# Editing an antibody against a MerR-type helix-turn-helix protein

An arginine, set in a helix between an aspartate and a leucine, marked the middle of the site examined here. The target was an HTH merR-type domain-containing protein from Lactobacillus, possibly just one domain of it, and the binder was an antibody Fv. All structures were computed, and each effect described is a model's estimate of the interface rather than a measurement.

Target sequence: MSKIDRFEVADRLGVTTRTLRRWNNQGRLVPFRDATNHPYYTTDQIENFLMKGHKIKHRIIWTSKHLNKTKLVTLLSKYSKEYLVLQSSNISLGEDIQLSRIITYALNYQLGELIICKDQLINQQAFEVLRTFLRRFNVKVTSID

Starting design: VH: EVKLVESEGGLVQPGSSMKFSCTASGFKFRIYSMAWVRQVPGKGLEWVANIHLLGGKTDYLDSLKSRFIISRDNAKNILYLQMSSLKSEDTATYYCARGNYRKGMEYWGQGTTLTVSS VL: DIVMTQSQKFMSTSVGDRVSVTCKASQNIGDRLAWYQQKPGQSPKALIYSASNRASGVPDRFTGSGSGTDFTLTINNVQSEDLAYFCQQYNSKPYTFGGGTKLEIK

Computed backbone of the complex, before any changes:
Amino acid sequence: MSKIDRFEVADRLGVTTRTLRRWNNQGRLVPFRDATNHPYYTTDQIENFLMKGHKIKHRIIWTSKHLNKTKLVTLLSKYSKEYLVLQSSNISLGEDIQLSRIITYALNYQLGELIICKDQLINQQAFEVLRTFLRRFNVKVTSID
Amino acid sequence: EVKLVESEGGLVQPGSSMKFSCTASGFKFRIYSMAWVRQVPGKGLEWVANIHLLGGKTDYLDSLKSRFIISRDNAKNILYLQMSSLKSEDTATYYCARGNYRKGMEYWGQGTTLTVSS
Amino acid sequence: DIVMTQSQKFMSTSVGDRVSVTCKASQNIGDRLAWYQQKPGQSPKALIYSASNRASGVPDRFTGSGSGTDFTLTINNVQSEDLAYFCQQYNSKPYTFGGGTKLEIK
């Protein structure tokens, strides 16, 4: 059982030490203390935390790169702080890296919500296929247009 | 023994896609961050991407962010690199590596070569 | 981006010599520096982490020193192998590597 400090835990998990402090206060991931009262975590503790299925569920806003700027600002003002914004160019959907990212998150059960503005991005038929797929992965899909 | 084995490389045309996998053994894969690093012939090493324990937490070299996707399958102990819209400058040997905050790129795979040529 | 500079691309030396390989960062990286060794046709191998700590299984003839912007890998009792050495910072993303220093054994 290896002892690891808060900086290494934050790095491994991909979070900040502020997040670790929040989880400690919530009782979700509580560090041990050594004889000099310095906090540490164990690899078994981290593995158990991961095994409990604690997954970050991403919230995504997906738009065209060419979306009207006023509309984009309005959308972001409503949602922006907790959402990852992905903007696609006018390239075939089959080659769209942002769509590939969305699908990858969904396949890994790491996508909680998709907000989509379809204008200059995806036609209605393709959107309905995508929505049907995403529903199987418990994704909340909201179209603003 | 820590072992990282990349999938077979290839020769592809510009604009093509390619996916590398890296099979990990000898350690608890799911509790370690993983990375891809590439080495361009005659040039230095270049960090490509890393992926953290919480799936979906990834970092990329900004110039590759729009074309490359790092992912992992913790059930199969496999790290992936999906590469799209490949360019001649993507020609390199790609290494799977186990990253560590304190120790950097502690373990490296044997490497796999991608050649992008007309 | 933090630029890592290894000003000497090639260094001539002889078996048994003591050699110092230098690496300079374009900004302060504290001790977040690693050194890697690479033999022809092989992948890099970790030598030093946190500027001065030897990786597991690395002989004590390799020593790392420095902090901030100036770092040195000292190799005592140089062996008869044709090897390259790279530094890397992992203080700030993107993580960046030096261009490498190749020892030419006479």
């Amino acid at each position: 059982m290896s002892k690891i400090d808060r900086f290494e835990v934050a790095d491994r998990l991909g979070v900040t030490t502020r997040t670790l402090r929040r989880w400690n206060n919530q009782g979700r991931l509580v560090p041990f203390r050594d004889a000099t009262n310095h906090p540490y975590y164990t690899t078994d503790q981290i593995e158990n935390f991961l095994m409990k299925g604690h997954k970050i569920k991403h919230r995504i806003i997906w738009t065209s790169k060419h979306l009207n700027k006023t509309k984009l600002v309005t959308l972001l003002s409503k949602y922006s702080k907790e959402y990852l914004v992905l903007q696609s160019s006018n390239i075939s959907l089959g080659e769209d890296i942002q769509l590939s990212r969305i699908i990858t998150y969904a396949l890994n059960y790491q996508l909680g919500e998709l907000i989509i503005c379809k204008d200059q991005l995806i036609n209605q038929q393709a959107f309905e296929v995508l929505r049907t797929f995403l529903r199987r992965f418990n994704v909340k899909v909201t179209s603003i247009d | 023994e820590v072992k990282l084995v990349e999938s077979e490389g290839g020769l592809v045309q510009p604009g093509s896609s390619m996916k590398f996998s890296c099979t990990a053994s000898g350690f608890k894969f799911r509790i370690y961050s993983m990375a891809w690093v590439r080495q361009v012939p005659g040039k230095g090493l270049e960090w490509v991407a890393n992926i953290h324990l919480l799936g979906g937490k990834t970092d990329y070299l900004d110039s590759l962010k729009s074309r490359f996707i790092i992912s992992r399958d913790n059930a199969k102990n496999i790290l992936y690199l999906q590469m799209s819209s490949l360019k001649s400058e993507d020609t390199a040997t790609y290494y799977c590596a186990r990253g560590n905050y304190r120790k950097g790129m502690e373990y490296w795979g044997q490497g796999t070569t991608l050649t992008v040529s007309s | 981006d933090i630029v890592m500079t290894q000003s000497q691309k090639f260094m001539s030396t002889s078996v048994g010599d003591r050699v110092s390989v230098t690496c300079k960062a374009s900004q302060n990286i504290g001790d977040r520096l690693a050194w890697y060794q690479q033999k022809p046709g092989q992948s890099p191998k970790a030598l030093i982490y946190s500027a001065s700590n030897r990786a597991s299984g690395v002989p004590d003839r390799f020593t790392g020193s420095g902090s901030g912007t100036d770092f040195t890998l000292t190799i005592n009792n140089v062996q008869s192998e044709d090897l390259a050495y790279f530094c890397q910072q992992y203080n700030s993303k993107p993580y960046t590597f030096g261009g490498g220093t190749k020892l030419e054994i006479k």

Numbering runs sequentially along each chain. Binder residues are labelled VH or VL, and all others belong to the target.

At the start, VH CDR-H1 lay against target Arg12, Thr43 and Glu47. CDR-H2 covered Arg12, Leu13, Gly14 and Leu50, while CDR-H3 met Phe7 and the acidic Asp5, Glu8 and Asp11.

## Step 1. VH position 52

The first edit was VH His52 to Tyr. The histidine, in CDR-H2, had touched Leu13 and Gly14 and hydrogen-bonded to the Asp11 backbone.

The edit was predicted to be helpful and was kept. Tyrosine rested against Arg12 as well as Leu13 and Gly14. Its broader ring probably repaid the loss of both the Asp11 bond and one from VH Ser33 to the Arg12 backbone.

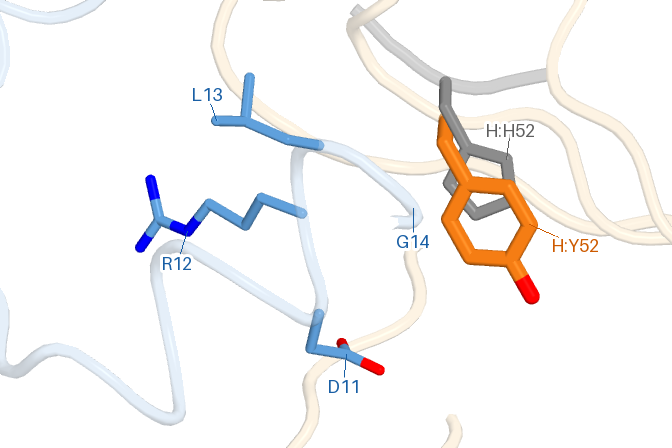
VH His52 to Tyr beside Asp11, Arg12, Leu13 and Gly14, with the old side chain gray, the new one orange and target residues blue. Throughout, dashed lines are the polar contacts of just the one model drawn; only those that persist from model to model count as bonds in the text.

## Step 2. VH positions 32 and 57

VH Tyr32 to Asp was paired with VH Lys57 to Ser. The tyrosine had leaned on Arg12, and the lysine on Gly14.

The pair came out behind in the prediction and was dropped. VH Asp32 formed a salt bridge with Arg12, but VH Ser57 only grazed Gly14, and VH Lys28 lost its packing against Glu47. An exposed charge pair may have been poor compensation for the lost surface.

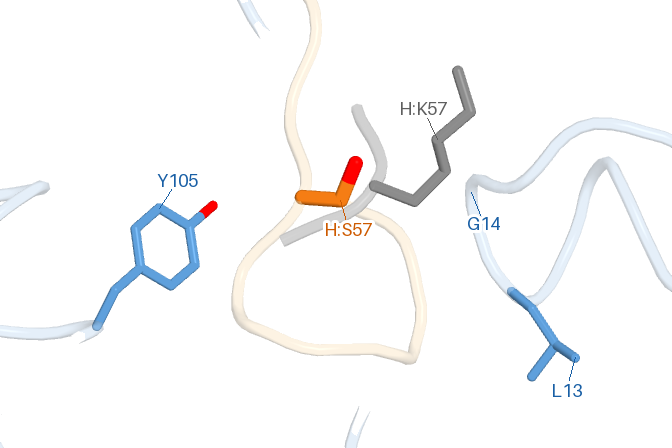
VH Lys57 to Ser near target Leu13, Gly14 and Tyr105.

## Step 3. VH positions 53 and 57

This step combined VH Leu53 to Trp with VH Lys57 to His. The leucine had nestled against Arg12, Leu13 and Leu50, sharing a backbone-to-backbone hydrogen bond with Arg12; the lysine had touched Gly14.

The edits were predicted to destabilize the complex severely and were discarded. No reliable binding arrangement emerged. Tryptophan may have been too bulky, although the histidine could have contributed.

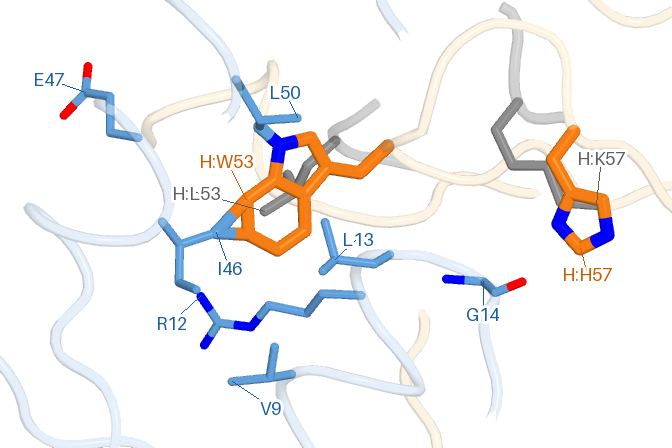
VH Leu53 to Trp and VH Lys57 to His, with target Arg12, Leu13, Gly14 and Leu50.

## Step 4. VH positions 56 and 101

VH Gly56 to Ala accompanied VH Tyr101 to Asn. The glycine had no consistent contact, whereas the CDR-H3 tyrosine lay across Phe7, Glu8 and Asp11.

This variant fell far behind the best design so far in the prediction. VH Asn101 hydrogen-bonded to Asp11, VH Ala56 brushed His58, Tyr105 and Gln110, and VH Arg102 gained contacts with Phe7 and Glu8. These additions probably could not replace the aromatic ring, though the alanine may also have strained its loop.

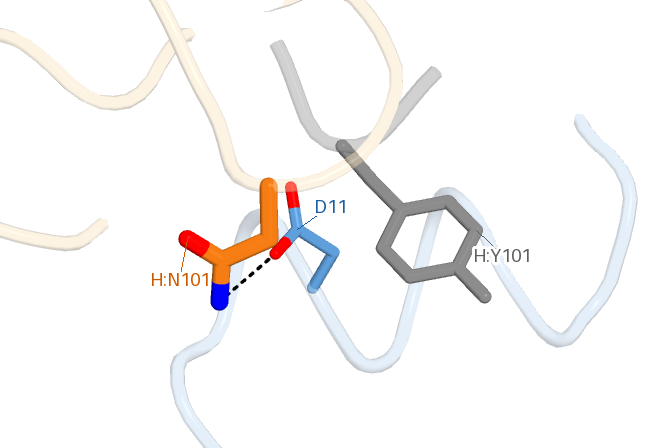
VH Tyr101 to Asn at target Asp11, with the old binder laid onto the new pose.

## Step 5. VH positions 52 and 53

The edits were VH Tyr52 to Gly and VH Leu53 to Phe. Together, the old residues had covered Arg12, Leu13, Gly14 and Leu50.

The combination was predicted to be very harmful and was set aside. The model could not place the antibody with confidence. Stripping one side chain while enlarging its neighbour plausibly spoiled the fit of CDR-H2.

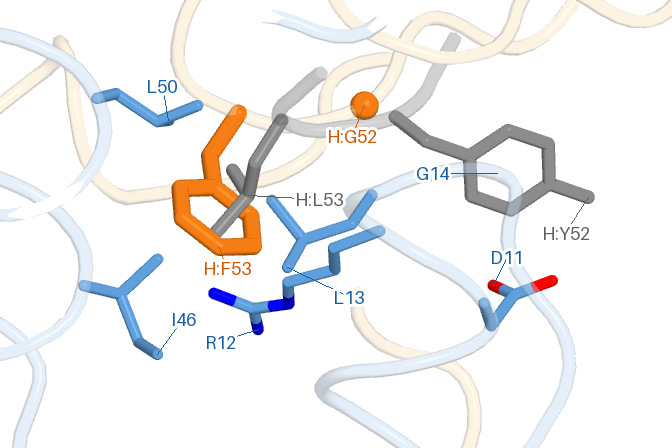
VH Tyr52 to Gly and VH Leu53 to Phe, with target Arg12, Leu13, Gly14 and Leu50.

## Step 6. VH positions 33 and 52

VH Ser33 to Tyr was tried with VH Tyr52 to Ser. The serine had only skimmed Asp11 and Arg12, while the tyrosine spanned Arg12 to Gly14.

Strong destabilization of the complex was predicted, and neither edit was kept. The docking became uncertain, suggesting that a ring at VH position 33 could not stand in for one at 52.

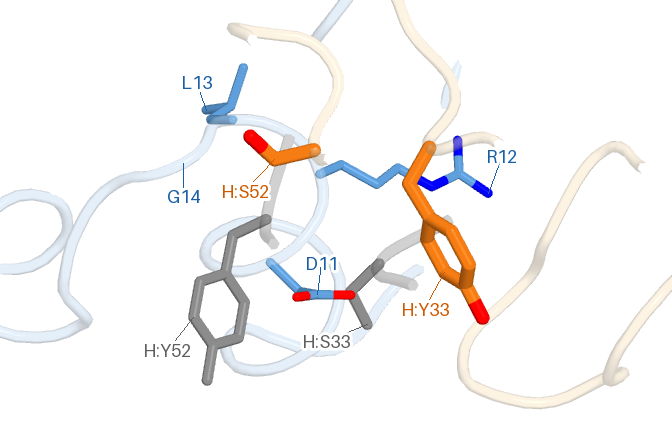
VH Ser33 to Tyr and VH Tyr52 to Ser beside target Asp11 through Gly14.

## Step 7. VH positions 30 and 100

VH Arg30 to Lys came with VH Asn100 to Thr. The arginine had formed a salt bridge with Glu47, and the asparagine a hydrogen bond with Glu8.

The pair came out ahead in the prediction and was carried forward. VH Lys30 preserved the salt bridge. VH Thr100 made only glancing contact with Glu8 and Asp11, but the VH Arg102 backbone gained a hydrogen bond to Glu8, so CDR-H3 may have settled more favorably.

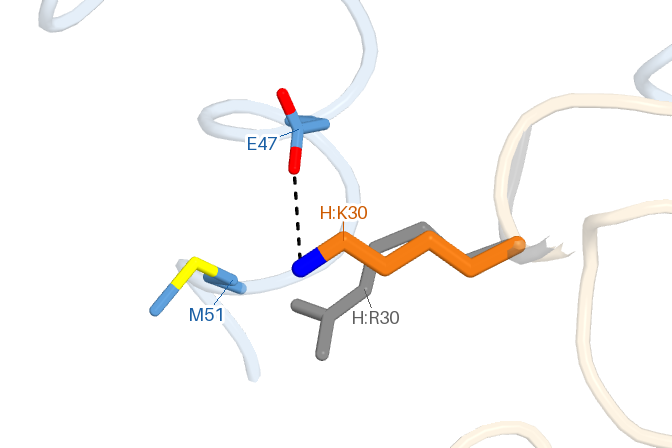
VH Arg30 to Lys near target Glu47 and Met51.

## Step 8. VH position 102

The single edit was VH Arg102 to Tyr. The arginine's backbone had hydrogen-bonded to Glu8.

The prediction put this variant far behind, so arginine stayed. The tyrosine touched Glu8 and bonded through its backbone to Asp11, but VH Tyr101 lost its hold on Phe7 and Glu8. A neutral ring probably suited this acidic patch poorly and displaced its neighbour.

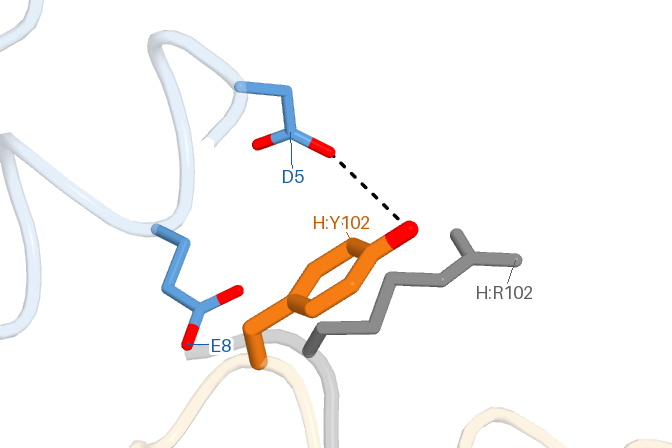
VH Arg102 to Tyr near target Asp5 and Glu8, with the old binder laid onto the new pose.

## Step 9. VH positions 30, 33 and 100

VH Lys30 to Arg, VH Ser33 to Asn and VH Thr100 to Arg were made together. The lysine had paired with Glu47; the serine and threonine had sat lightly against Asp11, reaching Arg12 and Glu8 respectively.

The set was predicted to be highly harmful and was abandoned. No dependable complex was modelled. Since arginine had already occupied VH position 30, crowding at 33 or 100 was the likelier cause.

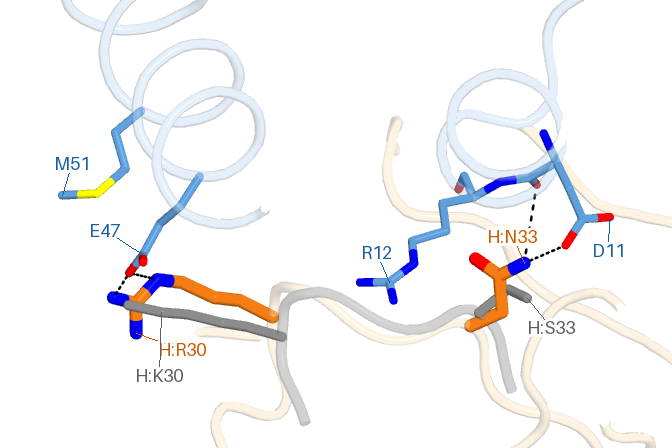
VH Lys30 to Arg and VH Ser33 to Asn, with target Asp11, Arg12, Glu47 and Met51.

## Step 10. VH position 54

Next came VH Leu54 to Arg, in CDR-H2. The leucine had rested on Leu13.

This edit was predicted to destabilize the complex greatly and was rejected. The antibody had no well-defined placement. Target Leu13, Val15, Trp23, Phe49 and Leu50 form a hydrophobic neighbourhood, where a charge would probably be costly to bury.

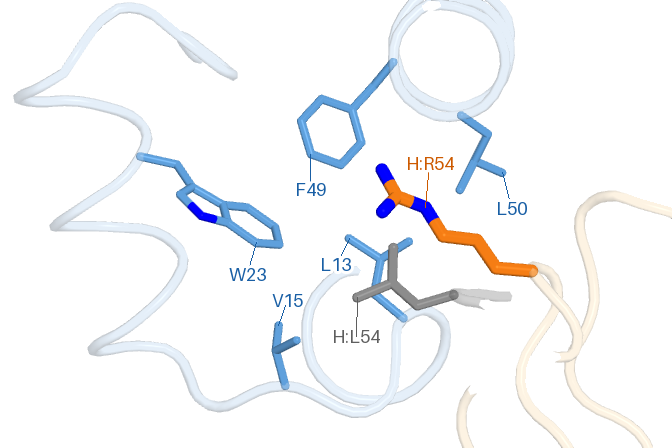
VH Leu54 to Arg laid onto the earlier design's pose, with target Leu13, Val15, Trp23, Phe49 and Leu50.

## Step 11. VH positions 31 and 53

VH Ile31 to Glu was joined by VH Leu53 to Ala. The isoleucine had touched Thr43 and Glu47 and bonded through its backbone to Arg12; the leucine had contacted Arg12, Leu13 and Leu50.

The variant came out far behind the best design so far in the prediction. Its pose was unresolved. Repulsion from Glu47, a cavity left by alanine, or both could have been responsible.

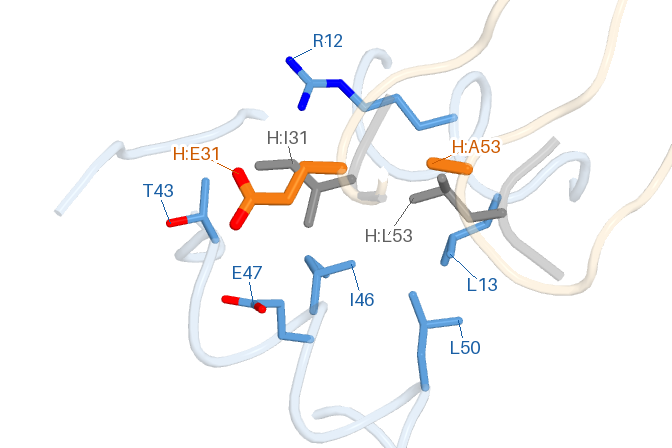
VH Ile31 to Glu and VH Leu53 to Ala laid onto the earlier design's pose, with target Arg12, Leu13, Thr43, Glu47 and Leu50.

## Step 12. VH position 102

VH Arg102 to Lys replaced the residue whose backbone bonded to Glu8.

The edit was predicted to be harmless but brought no gain, so it was not adopted. Lysine kept that bond, although VH Tyr101 lost a backbone bond to Asp11. Set beside step 8, this suggested that the position favored a flexible, positive side chain.

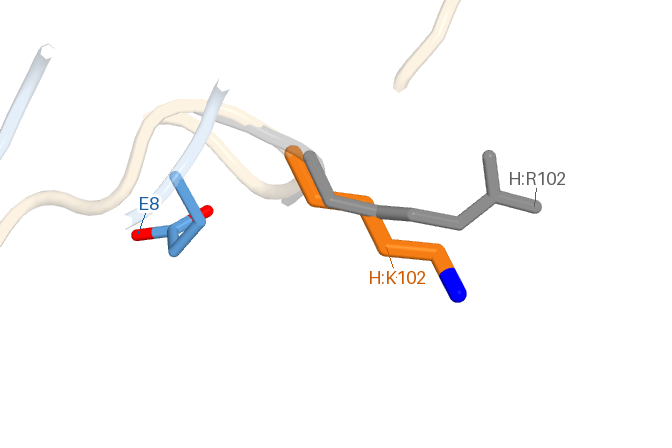
VH Arg102 to Lys beside target Glu8.

## Step 13. VH position 55 and VL positions 29 and 91

The edits were VH Gly55 to Glu, VL Ile29 to Val and VL Asn91 to Tyr, in CDR-H2, CDR-L1 and CDR-L3 respectively. None of the old residues had touched the target consistently.

Together they were predicted to stabilize the complex, and all were retained. VH Glu55 just reached His54, while the VL residues still made no lasting contact. The contacts did not explain the gain, and no single edit could be credited.

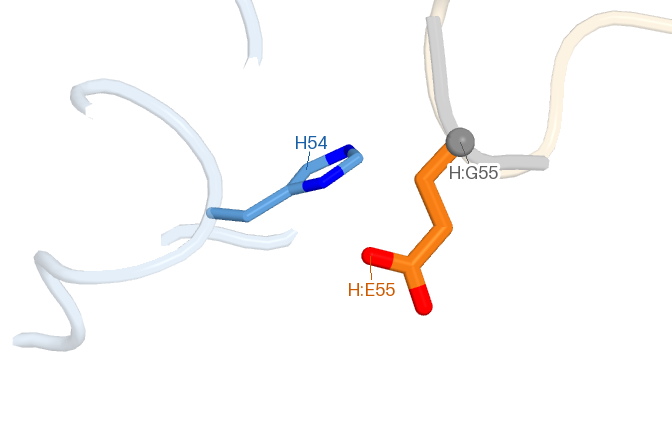
VH Gly55 to Glu near target His54, with the old binder laid onto the new pose.

## Step 14. VH positions 30 and 33

VH Lys30 to Arg was combined with VH Ser33 to Ala. The lysine had formed a salt bridge with Glu47, and the serine had grazed Asp11 and Arg12.

The prediction left the pair about level with the best design so far, which stood. VH Arg30 touched Glu47 without a salt bridge, and VH Ala33 brushed Arg12. The serine hydroxyl appeared dispensable.

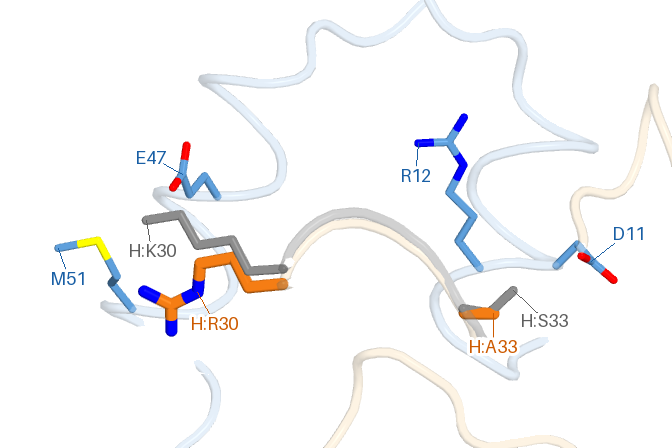
VH Lys30 to Arg and VH Ser33 to Ala, with target Asp11, Arg12, Glu47 and Met51.

## Step 15. VH position 53

VH Leu53 to Phe was made alone. The leucine had still sat among Arg12, Leu13 and Leu50.

The edit was predicted to be severely harmful and was dropped. No credible pose remained, so phenylalanine alone could account for step 5. With the tryptophan and alanine variants, this suggested a recess closely matched to leucine, though those two were never tested singly.

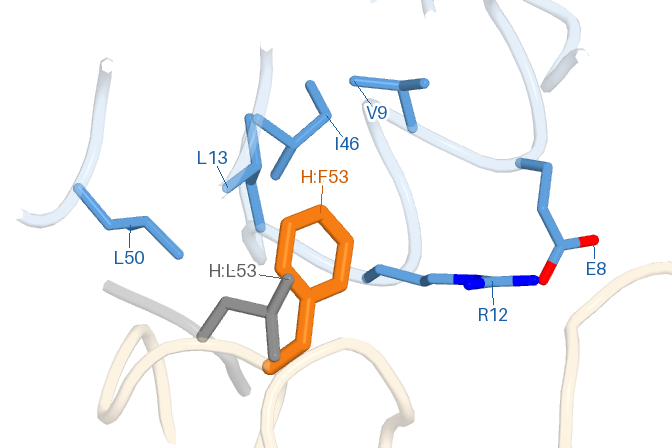
VH Leu53 to Phe laid onto the earlier design's pose, with target Arg12, Leu13, Ile46 and Leu50.

## Step 16. VH position 30

VH Lys30 to Arg was tested by itself, replacing a lysine paired with Glu47.

It was predicted to be neutral, and lysine was retained. Arginine lay against Glu47 and also formed the salt bridge. Either positive residue apparently served, which pointed to VH Thr100 as the likelier source of the gain in step 7.

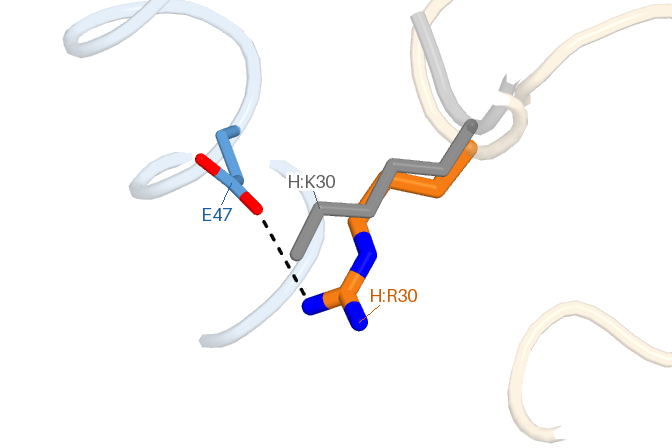
VH Lys30 to Arg beside target Glu47.

## The resulting design

The best design overall came from step 13. It carried VH Lys30, Tyr52, Glu55 and Thr100, with VL Val29 and Tyr91. It came out far ahead of the start in the prediction, although its interface was modelled with only moderate confidence.

Final design: VH: EVKLVESEGGLVQPGSSMKFSCTASGFKFKIYSMAWVRQVPGKGLEWVANIYLLEGKTDYLDSLKSRFIISRDNAKNILYLQMSSLKSEDTATYYCARGTYRKGMEYWGQGTTLTVSS VL: DIVMTQSQKFMSTSVGDRVSVTCKASQNVGDRLAWYQQKPGQSPKALIYSASNRASGVPDRFTGSGSGTDFTLTINNVQSEDLAYFCQQYYSKPYTFGGGTKLEIK

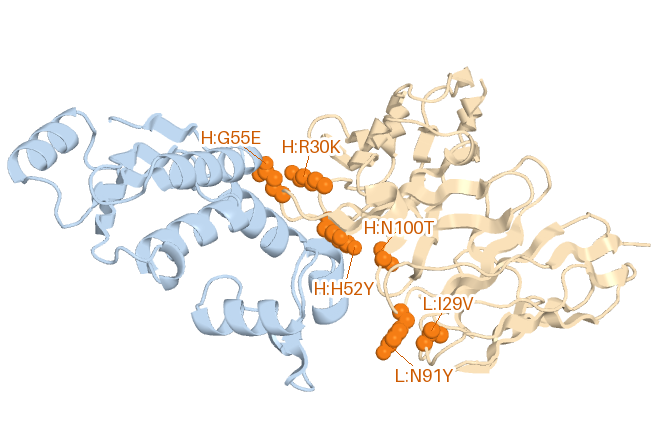
The whole final complex, with the target pale blue, the binder pale orange and side chains that differ from the start as orange spheres.

## What the target wants from a binder

The predictions favored an interface carried by VH and centred on target Arg12 and Leu13. Arg12 took hydrogen bonds from the backbones of VH Ile31 and Leu53 and was flanked by the rings of VH Tyr32 and Tyr52. The hydrophobic surface around Leu13 and Leu50 favored leucine at VH positions 53 and 54.

The acidic edges suited positive side chains: VH Lys28 and a lysine or arginine at VH 30 for Glu47, and arginine or lysine at VH 102 near Asp5 and Glu8. VH Tyr101 covered Phe7, Glu8 and Asp11, and small residues sufficed at VH 33 and 100.

The clearest things to avoid in the predictions were phenylalanine at VH 53, arginine at VH 54 and tyrosine at VH 102. Combined edits also cautioned, less directly, against shrinking the VH interface tyrosines, enlarging VH 33 or 100, or placing an acid at VH 31.